Substitutions in a nanobody directed at a DUF4325 domain-containing protein from Anaerostipes hadrus

The target was the DUF4325 domain-containing protein from Anaerostipes hadrus, or possibly one domain of it.

Target sequence: MMIQLKSFTKDAASRTKGLQLKTKLEHAIKEERNISVDFDGIDKFASPFFNNSFSALGIQYGFGTIEKIELLNISDNGKLVFDSSIENAKFLTMVKKSPLPL
Starting nanobody sequence: EVQLVESGGGLVQPGGSLRLSCAASGFTDNNGLMSWVRQAPGKGLEWVSYILELTGFTNYADSVKGRFTISRDNSKNTLYLQMNSLRAEDTASYYCARIDMDDFGLVVWGQGTLVTVSS

Here is the predicted structure of the unmutated complex.
């Protein structure tokens, strides 16, 4: 299943659009489908979008599941924001014991 | 002003049960991650359990799975940790935390409540 972001949003920057993507991805995950997300036409990125989509799903379904999702046509900046969101979510859930406080 | 206030800690015998509460106030939405984190004397922080406020999804550390239950009462804006079959190794200060899903840098901590499991 391929989800084209430009079909429902102009950017990848807000909680609201992140939650919309989360709903679409969650449906595809529950159907055990191969998933790709197409970022073509998207040039604005911010943490609330990724926190409330990919990272929220990683928290709920495991980050291994999220790693199977293919990201298409994402800019270098978009990839950095995505990676930062995922790394922070992994750290905050402390799947591995850490001496540092949250 | 946002606050988390833990209560319910105390001295309990091995095999006993205890219920911790975390009263939340001042938060403007329900899109957070609430968690219990503990620190045994002289040790680092250990994650115990979390709940996603929006969906109610829960998860547990292996060390407490099957013995502890996290829950939330939305009407009272209160997080709970039911601890059963307590062991000496569960002795720790227990902290409640809430992470904002819009900004992972926004974390609010409670002051902690001490649980001592001892004969």
């Amino acid at each position: 299943m391929m989800i084209q972001l430009k079909s429902f949003t102009k950017d990848a920057a807000s909680r609201t659009k992140g939650l919309q993507l989360k709903t679409k991805l969650e449906h595809a995950i529950k159907e055990e489908r191969n998933i790709s997300v197409d970022f073509d036409g998207i040039d604005k990125f911010a943490s609330p979008f990724f926190n409330n989509s990919f990272s929220a799903l990683g928290i709920q379904y495991g980050f291994g599941t999220i790693e199977k999702i293919e990201l298409l046509n994402i800019s270098d900046n978009g990839k950095l924001v995505f990676d930062s969101s995922i790394e922070n979510a992994k750290f905050l859930t402390m799947v591995k014991k850490s001496p540092l406080p949250l | 002003e946002v606050q988390l206030v833990e209560s319910g800690g105390g001295l309990v015998q091995p095999g006993g049960s205890l219920r911790l509460s975390c009263a939340a106030s001042g938060f403007t939405d329900n899109n957070g991650l609430m968690s219990w984190v503990r620190q045994a004397p002289g040790k680092g922080l250990e994650w115990v359990s979390y709940i996603l406020e929006l969906t109610g999804f829960t998860n547990y550390a292996d060390s407490v799975k099957g013995r502890f239950t996290i829950s939330r009462d939305n009407s009272k804006n209160t997080l709970y940790l039911q601890m059963n079959s307590l062991r000496a190794e569960d002795t720790a200060s227990y902290y409640c935390a809430r992470i904002d899903m819009d900004d992972f840098g926004l974390v609010v901590w409670g002051q902690g409540t001490l649980v001592t499991v001892s004969s």

All structures and outcomes below were computed by a structure prediction model, and none has been tested by experiment. Residues are numbered sequentially along each chain.

1. The first variant, F104Q, was built on the starting design, which served as the running best until a variant was predicted to surpass it. Phe104, in CDR3 of the binder, packed against target residues Asn51, Ser55, Asn88, Ala89 and Leu92, all on helices. It seems that the F104Q variant binds the target far less strongly than the running best, as modelled. No reliable placement was obtained for Gln104. A likely reason is that glutamine is polar and lacks the aromatic ring that filled this largely apolar site.

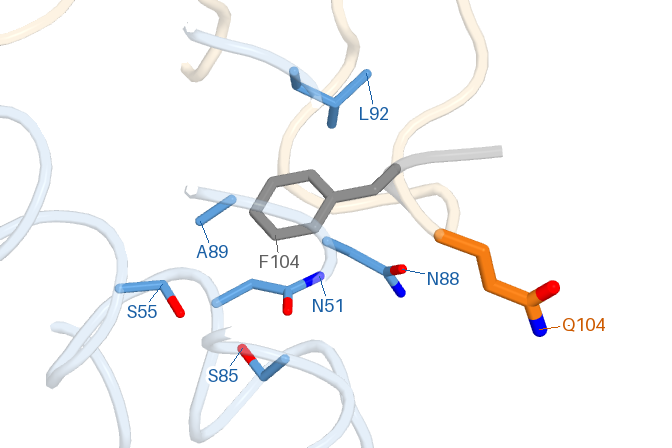
Close-up of F104Q laid onto the earlier design's pose, with the old side chain in gray, the new one in orange and target residues Asn51, Ser55, Ser85, Asn88, Ala89 and Leu92 in blue. In every panel, a dashed line is a polar contact in that particular model; the text follows the consensus of the predictions, so the two can differ.

2. The next variant, L33Y, changed a CDR1 residue. Leu33 of the binder made only slight contact with Ile59 and Thr93 of the target. With L33Y installed, the binder is predicted to prove an inferior binder, so the starting design was retained. Tyr33 did pack against Ile59, and binder Leu45 gained a contact with target Leu100. The added contacts do not explain the loss; the greater bulk of tyrosine may have been poorly tolerated here.

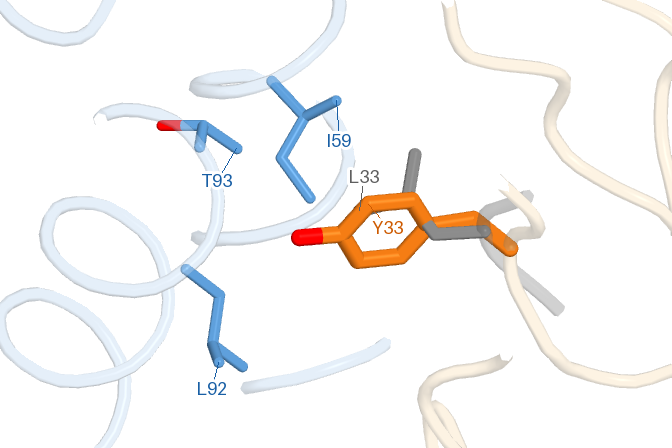
Close-up of L33Y, with target residues Ile59, Leu92 and Thr93.

3. The N31T variant altered another CDR1 position. Asn31 of the binder lay against target Arg15 and hydrogen-bonded to target Asn52. The model suggests that N31T leaves affinity for the target much lower than before, and the substitution was not kept. Thr31 could not be placed with confidence. Threonine is shorter and has no amide group, so it probably could not replace both interactions.

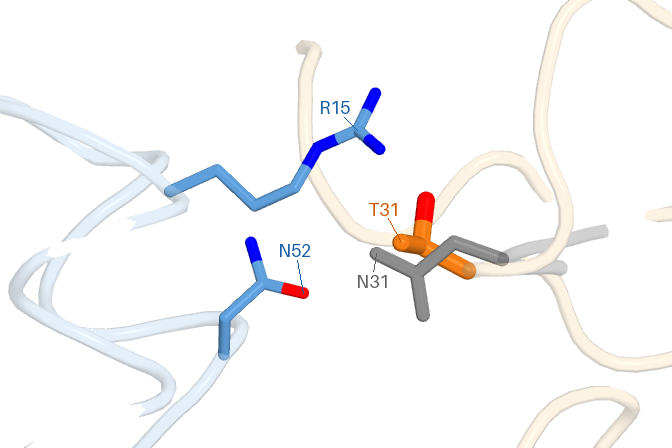
Close-up of N31T laid onto the earlier design's pose, with target residues Arg15 and Asn52.

4. The D103E variant lengthened an acidic side chain in CDR3. Asp103 of the binder had only a marginal contact with target Asn51. For the D103E variant, we'd expect binding to be weaker than the running best's, and the starting design stayed in place. Glu103 lightly touched target Ser47 and Asn51. Elsewhere, the backbone of binder Asp102 gained a hydrogen bond to Asn51, Leu45 gained contact with target Leu100, and binder Asp29 lost its salt bridge with target Arg15. The loss of that charge pairing may account for the decline.

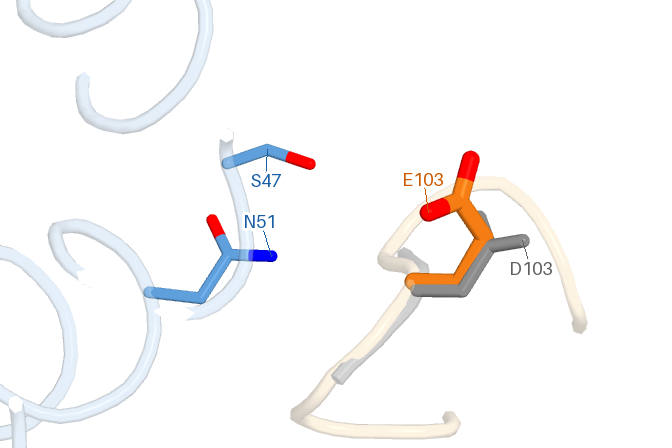
Close-up of D103E, with target residues Ser47 and Asn51.

5. The T55P + D102T variant combined substitutions in CDR2 and CDR3. Thr55 of the binder grazed target Lys22 and Gln60. Asp102 was more engaged, with a salt bridge to target Arg15 and a hydrogen bond to target Asn52. It seems that the T55P + D102T variant binds the target far less strongly than the running best, according to the prediction. Neither new residue had a dependable position. Threonine carries no charge to pair with Arg15, a plausible contribution to the loss, but the two effects cannot be separated.

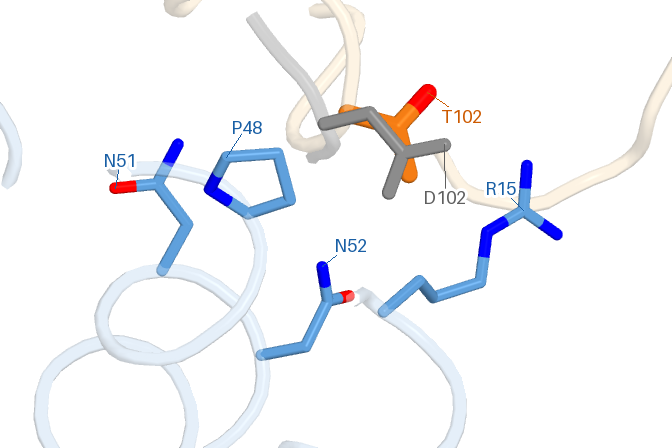
Close-up of D102T laid onto the earlier design's pose, with target residues Arg15, Pro48, Asn51 and Asn52.

6. The L52N variant replaced an apolar CDR2 residue with a polar one. Leu52 of the binder packed against target Ile59. With L52N installed, the binder is expected to prove a far inferior binder, and Leu52 was restored. The model did not settle on a trustworthy position for Asn52 of the binder. The probable reason is a mismatch in polarity, since an amide is a poor partner for the hydrocarbon side chain of isoleucine.

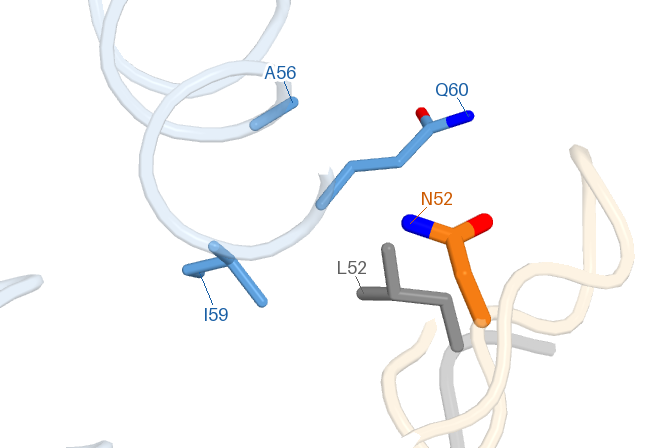
Close-up of L52N, with target residues Ala56, Ile59 and Gln60.

7. The I99L variant exchanged one aliphatic CDR3 residue for another of equal size. Ile99 of the binder packed against target Leu92. The model suggests that I99L leaves affinity for the target lower than before, so isoleucine was retained. Leu99 kept the contact with Leu92, and binder Leu33 newly packed against target Ile59. These contacts do not explain the result; the different branching of the two side chains may matter.

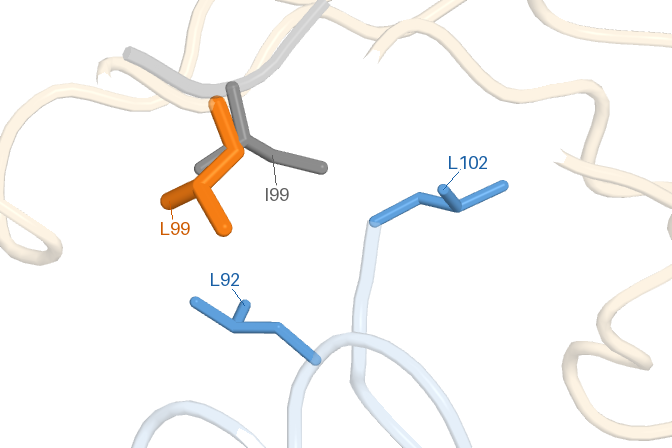
Close-up of I99L, with target residues Leu92 and Leu102.

8. The F104L + L106N variant carried two CDR3 substitutions. Phe104 of the binder occupied the site formed by target Asn51, Ser55, Asn88, Ala89 and Leu92, whereas Leu106 had no steady contact with the target. For the F104L + L106N variant, we'd expect binding to be weaker than the running best's, and neither substitution was adopted. The positions of both new residues remained uncertain. Leucine is smaller than phenylalanine and not aromatic, which may have left the site underfilled, although this pair alone cannot assign the effect.

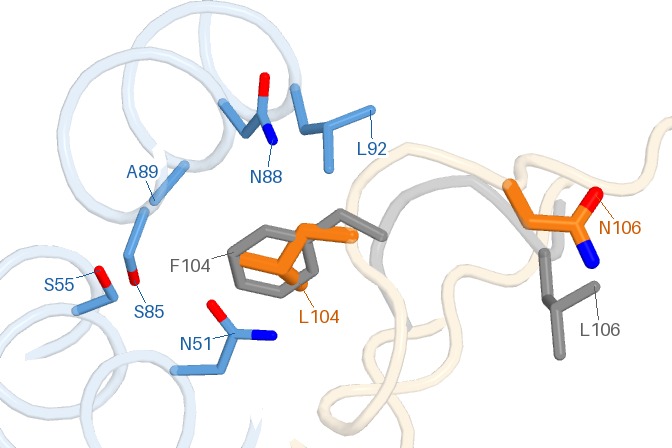
Close-up of F104L + L106N, with target residues Asn51, Ser55, Ser85, Asn88, Ala89 and Leu92.

9. The F104Y variant kept an aromatic ring at the same CDR3 position and added a hydroxyl group. The Phe104 it replaced still had its full set of contacts with target Asn51, Ser55, Asn88, Ala89 and Leu92. It seems that the F104Y variant binds the target less strongly than the running best, in the model's estimate. Tyr104 hydrogen-bonded to the backbone of target Asn51 and kept the packing except that against Ser55; the backbone of binder Asp102 also gained a hydrogen bond to Asn51. The extra polar group may fit poorly in a mainly apolar site, despite its new hydrogen bond.

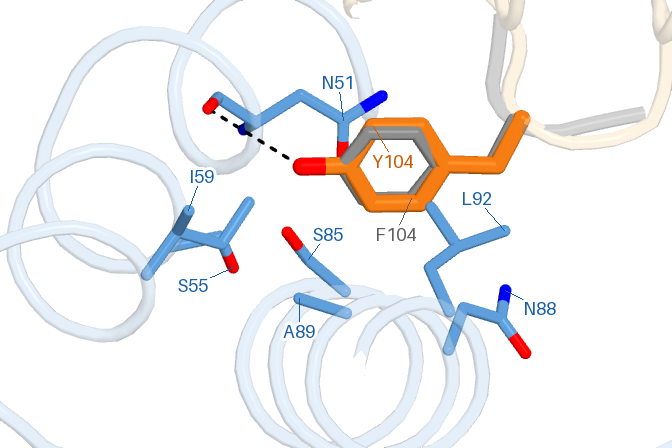
Close-up of F104Y, with target residues Asn51, Ser55, Ile59, Ser85, Asn88, Ala89 and Leu92.

10. The F104L variant tested leucine at position 104 alone, again replacing the phenylalanine packed among target Asn51, Ser55, Asn88, Ala89 and Leu92. With F104L installed, the binder is predicted to prove a far inferior binder, and Phe104 was kept. No firm position emerged for Leu104. Because the substitution stood alone, the loss can be attributed to it, probably through the missing aromatic bulk. The predicted loss was larger than for F104L + L106N, a difference the uncertain poses do not explain.

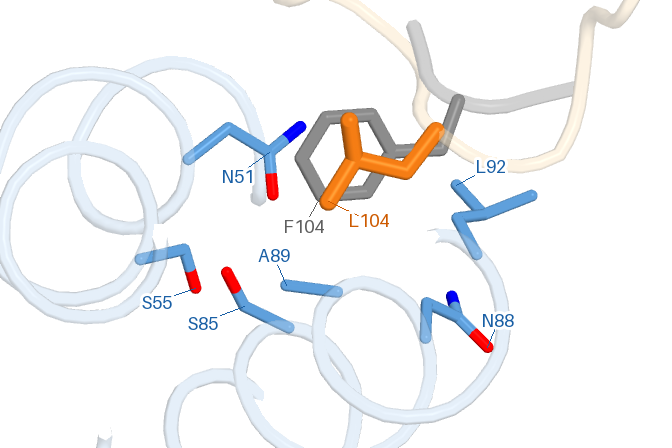
Close-up of F104L, with target residues Asn51, Ser55, Ser85, Asn88, Ala89 and Leu92.

11. The N31R + F57I variant joined substitutions in CDR1 and CDR2. Asn31 of the binder contacted target Arg15 and hydrogen-bonded to target Asn52, while Phe57 packed against target Gln60. The model suggests that N31R + F57I leaves affinity for the target much lower than before. Neither replacement was placed reliably. Arg31 would bring positive charge close to the positive charge of Arg15, a likely source of repulsion, but the share due to F57I is unknown.

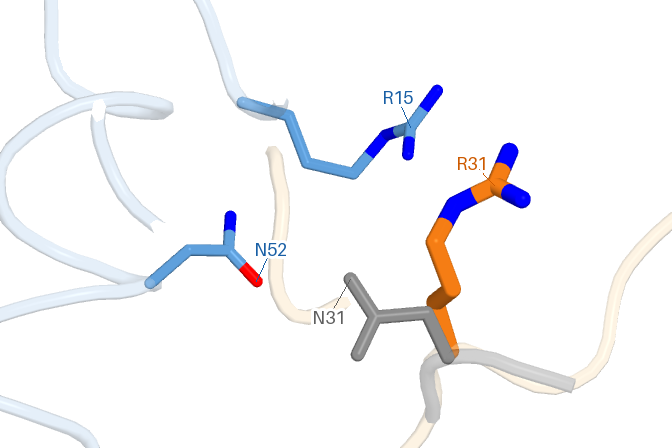
Close-up of N31R, with target residues Arg15 and Asn52.

12. The M101Y variant introduced an aromatic residue in CDR3. Met101 of the binder packed against target Ala56, and its backbone hydrogen-bonded to target Asn51. For the M101Y variant, we'd expect binding to be far weaker than the running best's, so methionine stayed. The modelled position of Tyr101 was not dependable. Its rigid, bulkier ring may not fit the space occupied by the flexible methionine side chain.

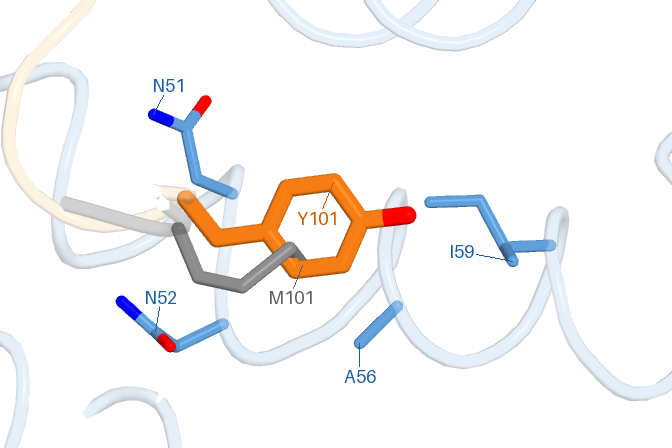
Close-up of M101Y laid onto the earlier design's pose, with target residues Asn51, Asn52, Ala56 and Ile59.

13. The M101S + D102H variant changed two neighboring CDR3 residues. Met101 of the binder contacted target Ala56 and Asn51 as before, and Asp102 held its salt bridge with target Arg15 and hydrogen bond to target Asn52. It seems that the M101S + D102H variant binds the target far less strongly than the running best, by prediction. Both new side chains lacked a credible placement. Serine offers little apolar surface and histidine lacks aspartate's negative charge; either change could have contributed, and the pair does not separate them.

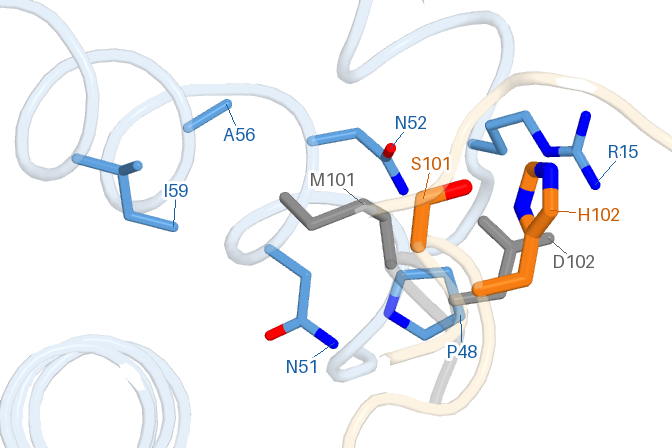
Close-up of M101S + D102H laid onto the earlier design's pose, with target residues Arg15, Pro48, Asn51, Asn52, Ala56 and Ile59.

14. The L33I + L54Q variant combined a conservative CDR1 change with a polar CDR2 substitution. Leu33 of the binder lightly touched target Ile59 and Thr93, and Leu54 packed against target Leu19. With L33I + L54Q installed, the binder is predicted to prove a superior binder. Both substitutions were carried forward, giving a new running best. Ile33 made slight contact with Ile59, and Gln54 only grazed Leu19. The reduced contacts do not explain the gain, and it cannot be assigned to either substitution.

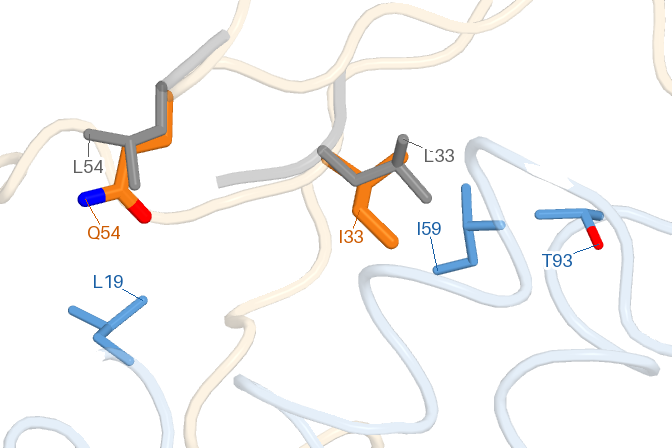
Close-up of L33I + L54Q, with target residues Leu19, Ile59 and Thr93.

15. The F57H variant, built on that new running best, replaced a CDR2 aromatic residue with a smaller, more polar ring. Phe57 of the binder packed against target Gln60. The model suggests that F57H leaves affinity for the target lower than before, and Phe57 was retained. His57 still packed against Gln60 and hydrogen-bonded to its backbone. Binder Leu45 and Trp109 gained contacts with target Ser98 and Pro101, and the backbone of binder Asp102 gained a hydrogen bond to target Asn51. The contacts alone would not have foretold a loss; reduced apolar surface at position 57 is one possible reason.

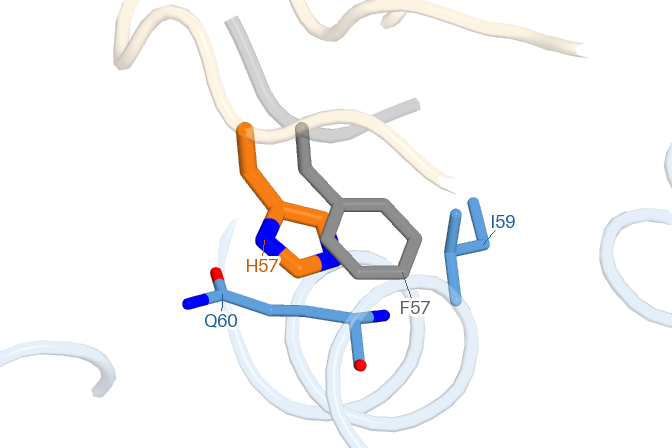
Close-up of F57H, with target residues Ile59 and Gln60.

16. The I33L + F104L variant returned position 33 to its starting residue and placed leucine at position 104. Ile33 of the binder barely met target Ile59, while Phe104 packed against target Asn51, Ser55, Asn88, Ala89 and Leu92. For the I33L + F104L variant, we'd expect binding to be far weaker than the running best's, and both residues were left unchanged. Neither leucine had a reliable position. The loss of the aromatic ring at 104 is a likely contributor, consistent with F104L alone, but the effect of I33L remains unresolved.

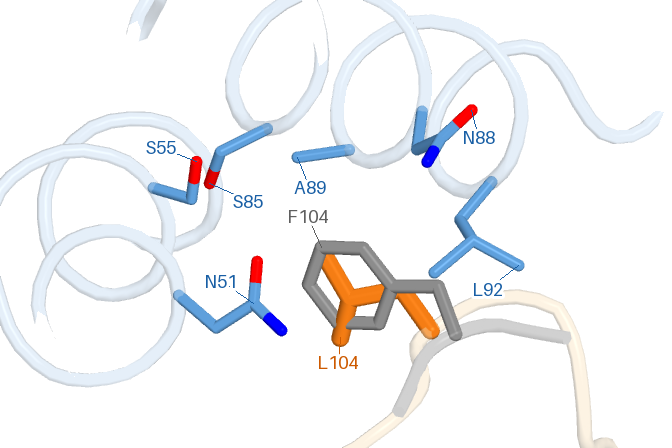
Close-up of F104L, with target residues Asn51, Ser55, Ser85, Asn88, Ala89 and Leu92.

17. The T55S variant made a small CDR2 change that removed one methyl group. In the running best, Thr55 of the binder hydrogen-bonded to target Gln60. It seems that the T55S variant binds the target more strongly than the running best, as computed. The substitution was kept, and the variant became the running best. Ser55 preserved the hydrogen bond to Gln60, while binder Trp47 lost its contact with target Val95. The smaller hydroxyl residue evidently suits the model, but the contacts do not show why it is preferred.

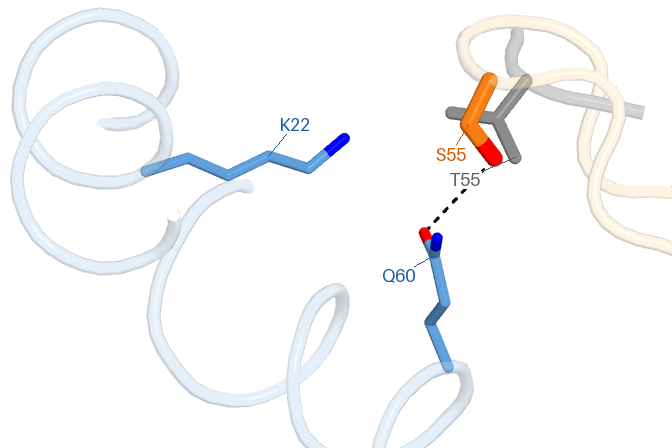
Close-up of T55S, with target residues Lys22 and Gln60.

18. The S35W + F57I variant placed a large aromatic residue in CDR1 and an aliphatic one in CDR2. Ser35 of the binder had no steady target contact, and Phe57 packed against target Gln60. With S35W + F57I installed, the binder is expected to prove a far inferior binder, and neither substitution was kept. Trp35 packed against target Leu92 and Leu100, and Ile57 still contacted Gln60. Binder Leu45, Trp47 and Trp109 gained hydrogen bonds to target Ser98, Val95 and Pro101, but binder Ser55 lost its bond to Gln60 and Phe104 its contact with target Ser55. The bulk of Trp35 may have disturbed the established interface, though F57I could also have contributed.

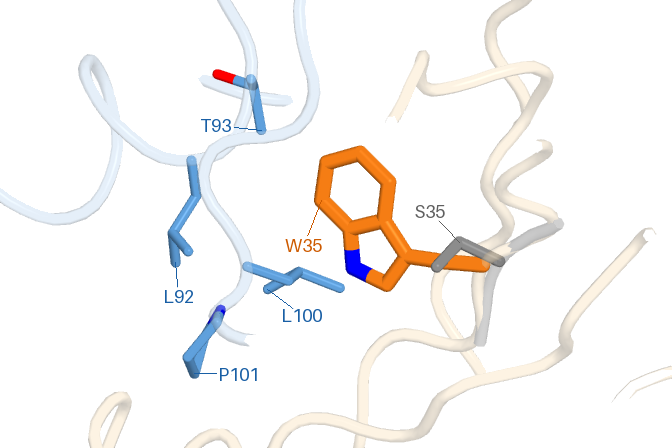
Close-up of S35W, with target residues Leu92, Thr93, Leu100 and Pro101.

19. The G32A variant added a single methyl group in CDR1. Gly32 of the binder had no steady contact with the target. The model suggests that G32A leaves affinity for the target higher than before, and the substitution was carried forward. Ala32 also made no steady contact, but binder Leu52 now packed against target Ala56 as well as Ile59. That added apolar contact may have helped, although an indirect effect of this kind is uncertain.

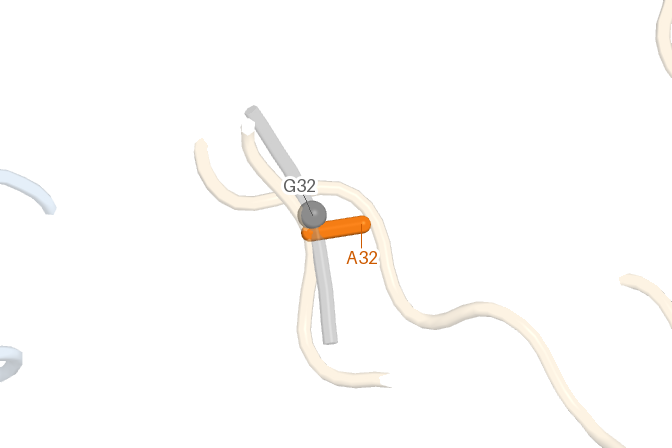
Close-up of G32A, with no target residue close enough to be drawn.

The overall best design was therefore the G32A variant, which also carried L33I, L54Q and T55S. Its binding was predicted to be far stronger than that of the starting design.

Final nanobody sequence: EVQLVESGGGLVQPGGSLRLSCAASGFTDNNAIMSWVRQAPGKGLEWVSYILEQSGFTNYADSVKGRFTISRDNSKNTLYLQMNSLRAEDTASYYCARIDMDDFGLVVWGQGTLVTVSS

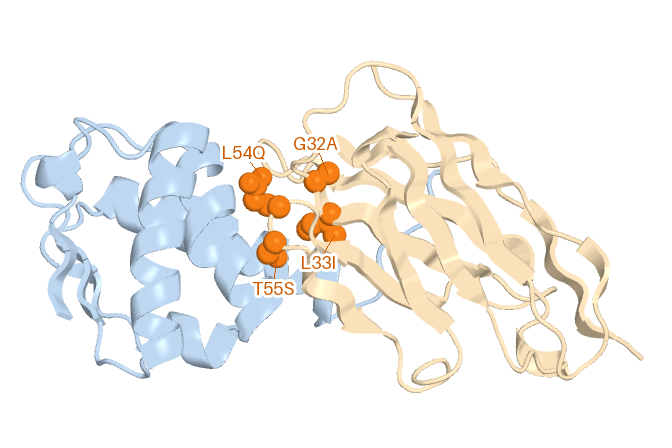
The whole final complex, with the target in pale blue, the binder in pale orange and the side chains that differ from the start as orange spheres.

What this target wants from a binder

The predictions favor a CDR3 centered on Phe104, which fills a largely apolar site between target helices. Glutamine, leucine and even tyrosine were all predicted to be worse there. Nearby, Ile99 was preferred to leucine and Met101 to tyrosine; serine at 101 was tested only alongside D102H. Asp102 appears to need its negative charge for target Arg15, although both of its replacements came in pairs.

In CDR1, Asn31 suits the Arg15 and Asn52 region of the target. Threonine was predicted to be much worse, and arginine fared badly in a pair. Position 33 seems to accept a modest aliphatic residue but not tyrosine, while alanine was favored at 32. Tryptophan at 35 is best avoided, with the reservation that it was tested only with F57I.

In CDR2, the predictions favor apolar Leu52 facing target Ile59, and Phe57 against target Gln60. Serine at 55 keeps a hydrogen bond to Gln60 and was preferred to threonine. Glutamine at 54 belongs to a favorable pair, so its own value is unproven. Overall, the predictions favor preserving the aromatic, apolar and charged anchors and making small changes around them; additional contacts alone did not reliably signal stronger predicted binding.